Variants of an antibody Fv against a DUF600 domain-containing protein

A proline, set just after a pair of glycines in a surface loop, lay at the centre of this site on a DUF600 domain-containing protein from Actinomycetes. Around it were a neighbouring valine, a stretch of β-sheet and a helix bearing arginines.

The target sequence was: MSENVTAELIRALVDHMGGPVVDWDGWESLAMILEFPGGEFNEAHGFLYSPDGTISAVASDSGAVRPAVDAYTDSHYQPGEARPVQVLVQFDRGSGKYTVSIEDADETRWKMTPRNRNEFRDGLRPRFD

The starting Fv was: VH: QVQLQESGPGLVKPSETLSLTCTVSGFSIKSSFWHWVRQAPGKGLEWLGVILSNGYTFYNTPFTSRLTISVDTSKNQFSLKLSSVTAADTAVYYCARQDFKSNFHWGQGTLVTVSS VL: EIVLTQSPDFQSVTPKEKVTITCRASQSVRKALHWYQQKPDQSPKLLIKHASELVSGIPSRFSGSGSGTDFTLTINSLEAEDAATYYCQQFFSDNGTFGQGTKLEIK

Backbone model:
Amino acid sequence: MSENVTAELIRALVDHMGGPVVDWDGWESLAMILEFPGGEFNEAHGFLYSPDGTISAVASDSGAVRPAVDAYTDSHYQPGEARPVQVLVQFDRGSGKYTVSIEDADETRWKMTPRNRNEFRDGLRPRFD
Amino acid sequence: QVQLQESGPGLVKPSETLSLTCTVSGFSIKSSFWHWVRQAPGKGLEWLGVILSNGYTFYNTPFTSRLTISVDTSKNQFSLKLSSVTAADTAVYYCARQDFKSNFHWGQGTLVTVSS
Amino acid sequence: EIVLTQSPDFQSVTPKEKVTITCRASQSVRKALHWYQQKPDQSPKLLIKHASELVSGIPSRFSGSGSGTDFTLTINSLEAEDAATYYCQQFFSDNGTFGQGTKLEIK
Repeated sequence: MSENVTAELIRALVDHMGGPVVDWDGWESLAMILEFPGGEFNEAHGFLYSPDGTISAVASDSGAVRPAVDAYTDSHYQPGEARPVQVLVQFDRGSGKYTVSIEDADETRWKMTPRNRNEFRDGLRPRFD
Repeated sequence: QVQLQESGPGLVKPSETLSLTCTVSGFSIKSSFWHWVRQAPGKGLEWLGVILSNGYTFYNTPFTSRLTISVDTSKNQFSLKLSSVTAADTAVYYCARQDFKSNFHWGQGTLVTVSS
Repeated sequence: EIVLTQSPDFQSVTPKEKVTITCRASQSVRKALHWYQQKPDQSPKLLIKHASELVSGIPSRFSGSGSGTDFTLTINSLEAEDAATYYCQQFFSDNGTFGQGTKLEIK
């Protein structure tokens, strides 16, 4: 089965998601970026992807998901060890497949800007072939 | 405990840009979804758009060429700019916070009149 | 492009009666349909979210039903303070729209 800590992180992100314009019934996959300014978890935001091509912008309630985020980083980092600057969680709820990608240095690796927003959201779409 | 206050000029000339700011107190602007809605006198509600804390926006289709919503996290504010206004843009403009459970908290609204 | 058409535009109602307001979408919005109440000179107030979910603090006499294109707001035993204008709103796609409104007045 999946790792308990990672599975709980994904569950918390999904259970505490919100968004203004979201295909709640139709989404199939998720890309969620966790931000760690100064080494401390601050926010989780990203996108839901539907089979019909709809992309929903979402965020997770940072206060509600923080225990699961802390459990994840505590299981992967020693006390005093530098924490990541960003973490990308990609998940397909139909297959149960996921990927967690860690960025330790470049705080802009997964940053949306006005100029890149279309490529950004399309580029994060989970691909688990 | 959450307070939203709209501010900006109450009178805007035709063809100019309508500019409003919503000042948020009691919450960080990064923790919610931020909407603009308007209501012309005697008319119904009209949704304009929404911005997320990461700058992602959705705009109502008729406004996509004229509307900009932006956030200033250092001032805990989000803003609306509507270009090329006409008398049809005269309305009470509301800002609103949507939380993660889709509950809404509204400002009091501010009347903007488009007139010479 | 999604148009929401409410019915009726106006209704004069007697306290304690059941009131039904409908909202029809020009295409499916699944369950992404919300109901608001607005009293004169006040900001809108959310009553029902996601077609049928009653918002915390809203009296249980309010209920919502429907999915796809046909939606109903019901007030089961109208109170005098329910005199207001009611709006449906959809948030299915990247375009949020309101219905034209239904005004309820007390007889």

Every structure and every effect on binding described here came from a computer model's assessment of the interface, and none was measured. HC and LC mark the antibody's heavy and light chains, each numbered sequentially rather than by an antibody convention.

In the starting model, the target's proline, Pro20, was surrounded by HC Phe33, Val50, Leu52, Phe58 and Gln98. HC Phe100 covered target Gly18 and the stretch from Ala59 to Asp61, while HC Tyr56 reached across to target Phe47, Met112 and the helix. The light chain met the loop further along, with LC Phe91 against target Val21 and LC Arg30 paired with target Asp23. This design was the first running best.

The first trial, LC Gly96→Ile in CDR-L3, left predicted affinity about the same. The glycine had made no steady contact with the target. Isoleucine reached target Val21, but LC Phe91 lost its hold on that same residue, so one hydrophobic contact may simply have replaced another. The substitution was not kept.

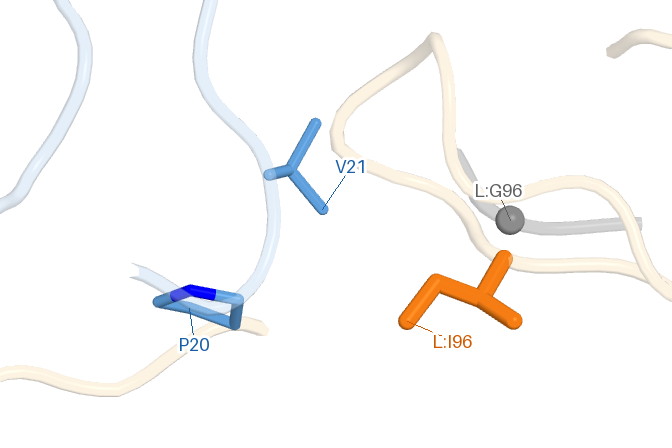
LC Gly96→Ile beside target Pro20 and Val21, with the old residue in gray, the new one in orange and the target in blue. Dashes in these pictures mark polar contacts in a single prediction; the text follows the consensus of the predictions, so the two can differ.

HC Phe100→Ser, in CDR-H3, caused a large decrease in predicted affinity. The phenyl ring had lain across target Gly18, Ala59, Ser60 and Asp61. With serine, the complex could not be modelled reliably, leaving no new contacts to interpret. Presumably a small polar side chain could not cover the surface that the ring had buried. Phenylalanine stayed.

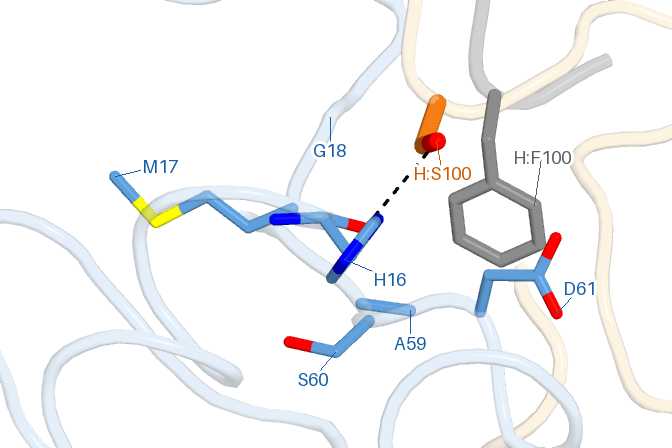
HC Phe100→Ser with target His16 to Gly18 and Ala59 to Asp61.

With LC Phe91→Leu, in CDR-L3, predicted affinity increased. Leucine rested against target Val21 as the phenylalanine had, and its backbone now formed a hydrogen bond with the backbone of target Val22. The smaller side chain probably let the two main chains approach while preserving the hydrophobic contact. This variant became the running best.

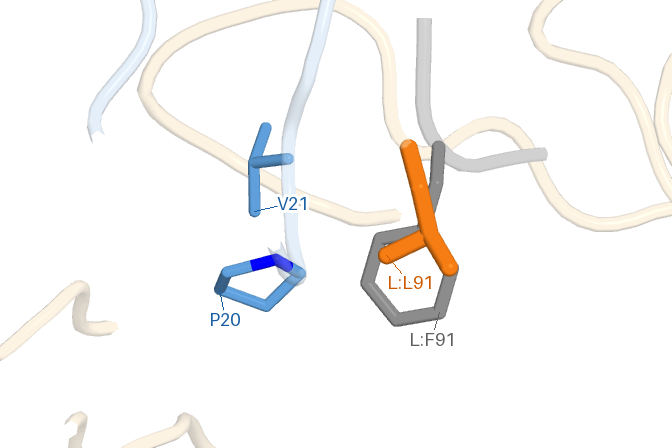
LC Phe91→Leu next to target Pro20 and Val21.

LC Gly96→Ile was then tried on this new background, and predicted affinity was essentially unchanged. Where glycine had no lasting contact, isoleucine this time met target Pro20. HC Gln98 gained a hydrogen bond to that proline's backbone, and LC His50 reached target Val22. However, HC Tyr56 came away from target Ala57 and Arg117, and LC Arg30 lost a salt bridge to target Asp52. Gains and losses seemed to cancel, and glycine was retained.

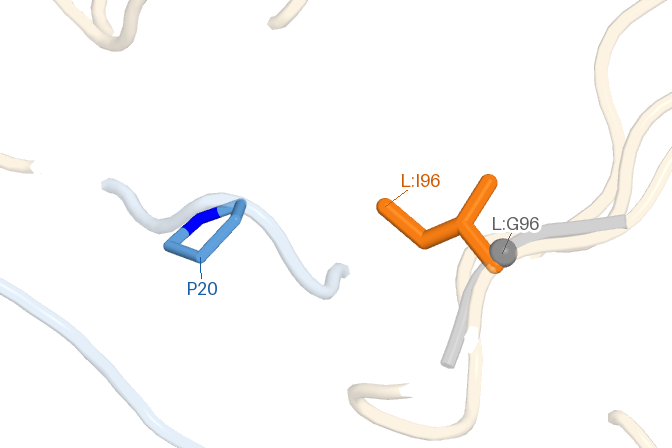
LC Gly96→Ile near target Pro20, with the earlier binder superimposed on the new pose.

Next came HC Phe33→Tyr in CDR-H1, and predicted affinity decreased sharply. The phenylalanine had fitted against target Gly18, Gly19, Pro20 and Ala59, whereas the tyrosine variant gave no trustworthy arrangement of the complex. Tyrosine adds only a hydroxyl, which suggested that this spot had either no room for the extra atom or no hydrogen-bonding partner to offset burying it. The running best stood.

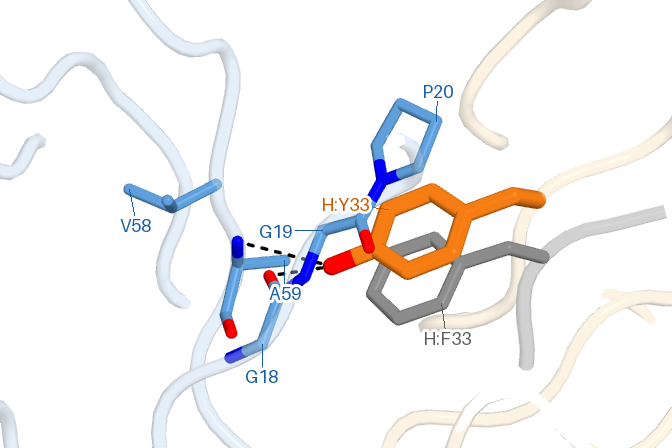
HC Phe33→Tyr among target Gly18, Gly19, Pro20, Val58 and Ala59.

HC Phe100→Arg brought a large decrease in predicted affinity. Arginine still reached target Gly18 and Asp61 but gave up the ring's contacts with Ala59 and Ser60. Nearby, HC Phe33 parted from target Ala59, and HC Gln98 lost its hydrogen bond to the backbone of target Gly19. Taken with the serine result, this implied that length alone was not enough and that a flat, nonpolar face suited the patch. The substitution was dropped.

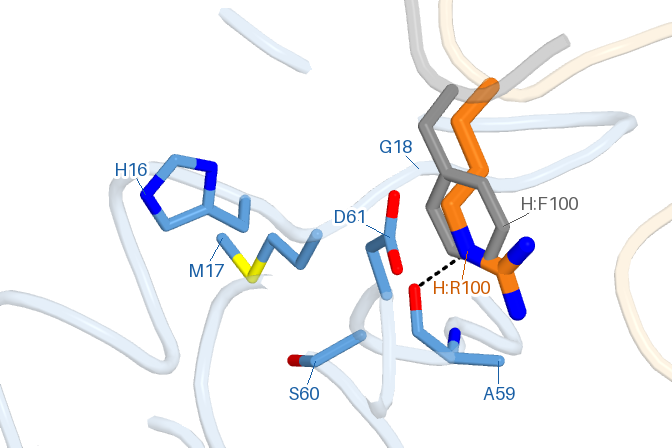
HC Phe100→Arg with target residues including Gly18, Ala59, Ser60 and Asp61.

In CDR-H2, HC Tyr56→Glu decreased predicted affinity. In the running best, tyrosine had lain against target Phe47, Ala57, Met112 and Arg117, also hydrogen bonding to that arginine. Glutamate kept the Ala57 and Met112 contacts and formed salt bridges with target Arg117 and Arg121, but it no longer touched Phe47, and HC Phe58 slipped off target Pro20. Charged groups must shed water to pair, and here the pairing apparently did not repay the lost aromatic packing. Tyrosine was kept.

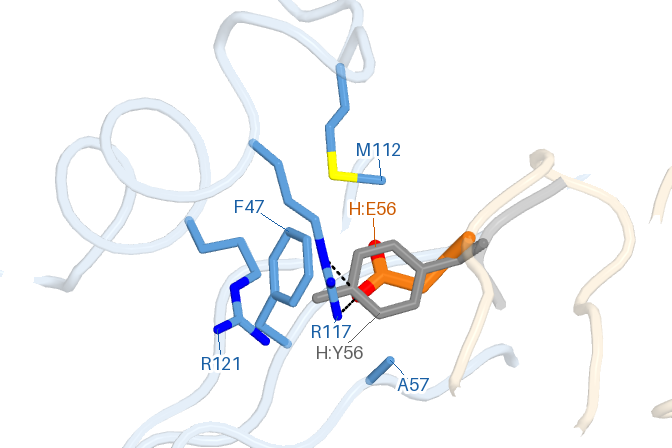
HC Tyr56→Glu facing target Phe47, Ala57, Met112, Arg117 and Arg121.

Two residues along, HC Phe58→Leu increased predicted affinity. Phenylalanine had touched target Pro20, Val21 and Ala57. Leucine touched only Val21, while elsewhere LC Arg30 gained a contact with target Asp25. The local contacts alone did not explain the gain, though a less bulky residue may have let the target loop settle more comfortably against the light chain. The substitution joined LC Leu91 in the running best.

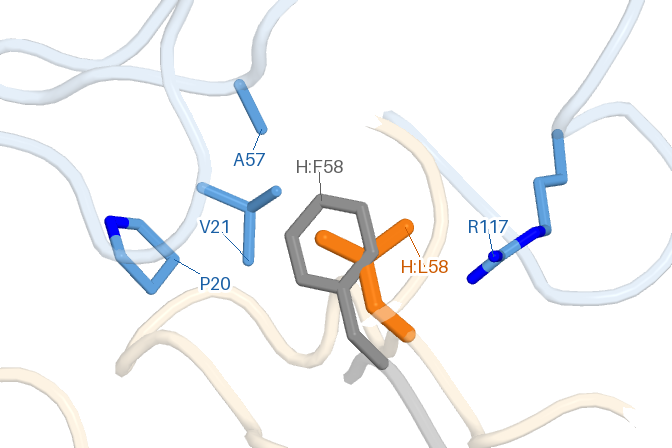
HC Phe58→Leu with target Pro20, Val21, Ala57 and Arg117.

When HC Leu52→Trp was tried, predicted affinity decreased. Tryptophan met the same target residues as leucine, Pro20 and Ala57. HC Gln98 picked up a contact with target Pro20 and LC Asp94 a salt bridge to target Arg121, while LC Arg30 lost target Asp25. These changes gave no clear cause, but the indole may have crowded a space that leucine already filled. Leucine remained.

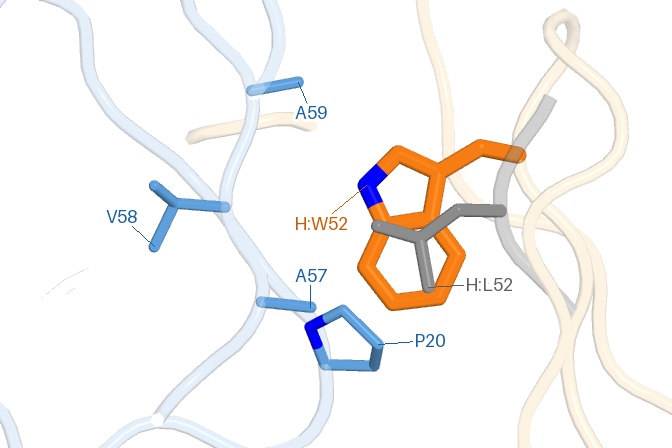
HC Leu52→Trp against target Pro20 and Ala57 to Ala59.

HC Gly55→Ser, also in CDR-H2, produced a steep decrease in predicted affinity. Glycine had only grazed target Met112, and serine only grazed target Glu43, but the surroundings shifted. HC Asn54 lost its packing against target His45, and HC Tyr56 its packing against target Arg117. HC Leu58 moved from target Val21 to Ala57, while LC Leu91 and Phe92 gained contacts with target Pro20 and Thr54, respectively. Glycine permits backbone angles that strain other residues, so it probably maintained the turn that positioned its neighbours. It was left in place.

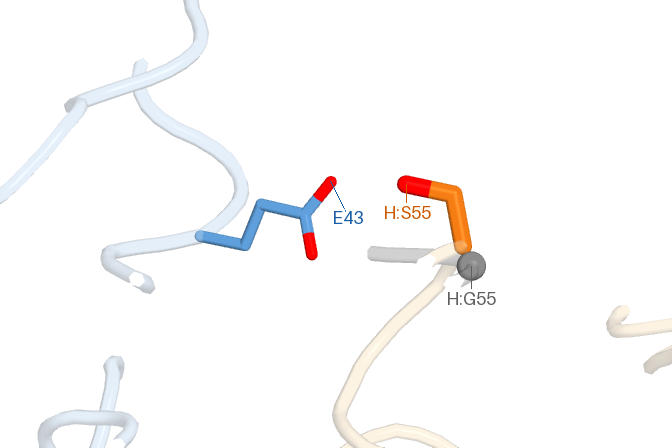
HC Gly55→Ser near target Glu43, with the earlier binder overlaid on the new pose.

HC Ser32→Gly, in CDR-H1, gave an increase in predicted affinity. Neither residue made a steady contact with the target, and the only change elsewhere was that HC Phe100 ceased to touch target Gly18, so the contacts did not account for the result. One possibility was that a freer backbone eased the seating of the adjacent HC Phe33. The glycine was carried forward into the running best.

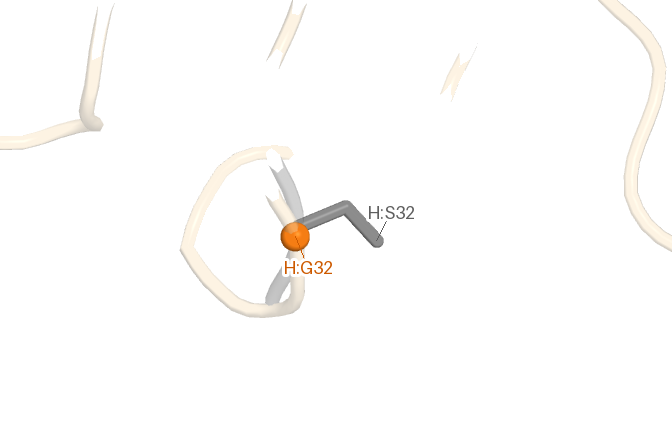
HC Ser32→Gly, with no target residue close enough to be shown.

After HC Leu58→Trp, predicted affinity decreased greatly. Tryptophan kept leucine's contact with target Val21 and added Pro20, but LC Arg30 lost target Asp25, and LC Phe92 lost its main-chain hydrogen bond to the backbone of target Asp23. Leucine had now outranked both aromatic residues here, consistent with bulk at this position disturbing the light chain's grip on the loop. The running best kept its leucine.

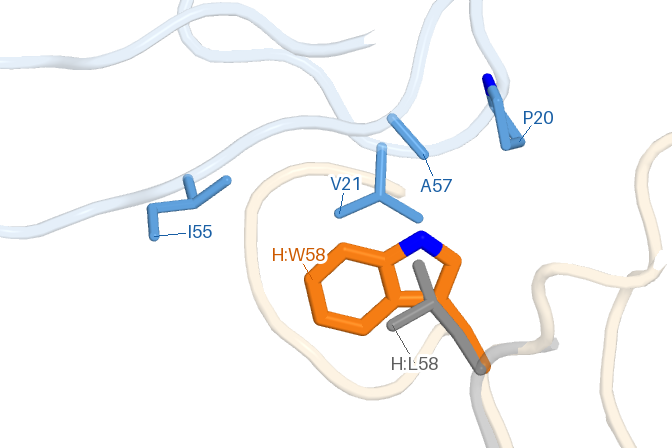
HC Leu58→Trp with target Pro20, Val21, Ile55 and Ala57.

LC Asn95→Met, in CDR-L3, made no appreciable difference to predicted affinity. Both side chains merely brushed target Val21, so the more hydrophobic methionine apparently found little to bury. It was not adopted.

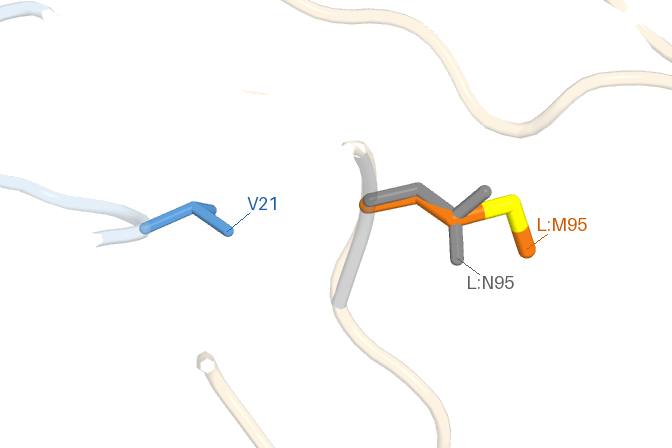
LC Asn95→Met beside target Val21.

With HC His35→Ser, in CDR-H1, predicted affinity held about level. Histidine had made only glancing contact with target Pro20, and serine made none that persisted, suggesting that this contact contributed little. Histidine stayed.

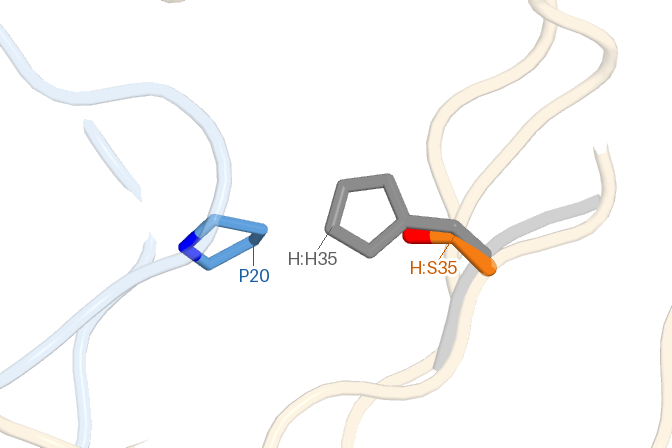
HC His35→Ser near target Pro20.

The best design overall combined LC Phe91→Leu, HC Phe58→Leu and HC Ser32→Gly. Its predicted affinity was far above that of the starting Fv, and its interface was modelled with confidence.

Its sequence was: VH: QVQLQESGPGLVKPSETLSLTCTVSGFSIKSGFWHWVRQAPGKGLEWLGVILSNGYTLYNTPFTSRLTISVDTSKNQFSLKLSSVTAADTAVYYCARQDFKSNFHWGQGTLVTVSS VL: EIVLTQSPDFQSVTPKEKVTITCRASQSVRKALHWYQQKPDQSPKLLIKHASELVSGIPSRFSGSGSGTDFTLTINSLEAEDAATYYCQQLFSDNGTFGQGTKLEIK

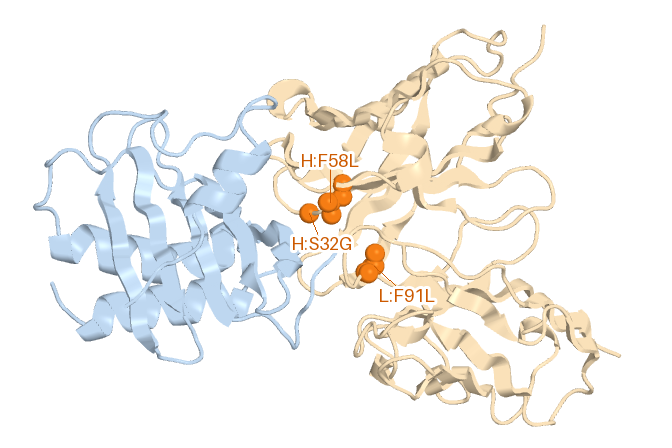
The whole final complex, with the target in pale blue, the binder in pale orange and the side chains that differ from the start as orange spheres.

Altogether, the predictions favored a binder that enclosed target Pro20 in a close-fitting, largely nonpolar pocket. They preferred phenylalanine at HC 33 against the glycine-proline loop, phenylalanine at HC 100 over target Ala59 to Asp61, and tyrosine at HC 56 against target Phe47, Met112 and Arg117. Medium-sized leucines suited HC 52, HC 58 and LC 91, beside target Pro20 and Val21. Glycine was preferred to serine at HC 32 and HC 55, probably for reasons of backbone shape.

Polar contacts framed that core in the final model. The backbones of LC Leu91 and Phe92 bonded to those of target Val22 and Asp23. LC Arg30 paired with target Asp23, HC Ser53 with target Glu43 and His45, HC Thr57 with target Arg117, and HC Gln98 with target Gly19, although these last pairings were never tested by direct substitution. The predictions argued against tryptophan at HC 52 or HC 58, an added hydroxyl at HC 33, and trading the rings at HC 56 or HC 100 for the polar or charged residues tried, even where new salt bridges formed.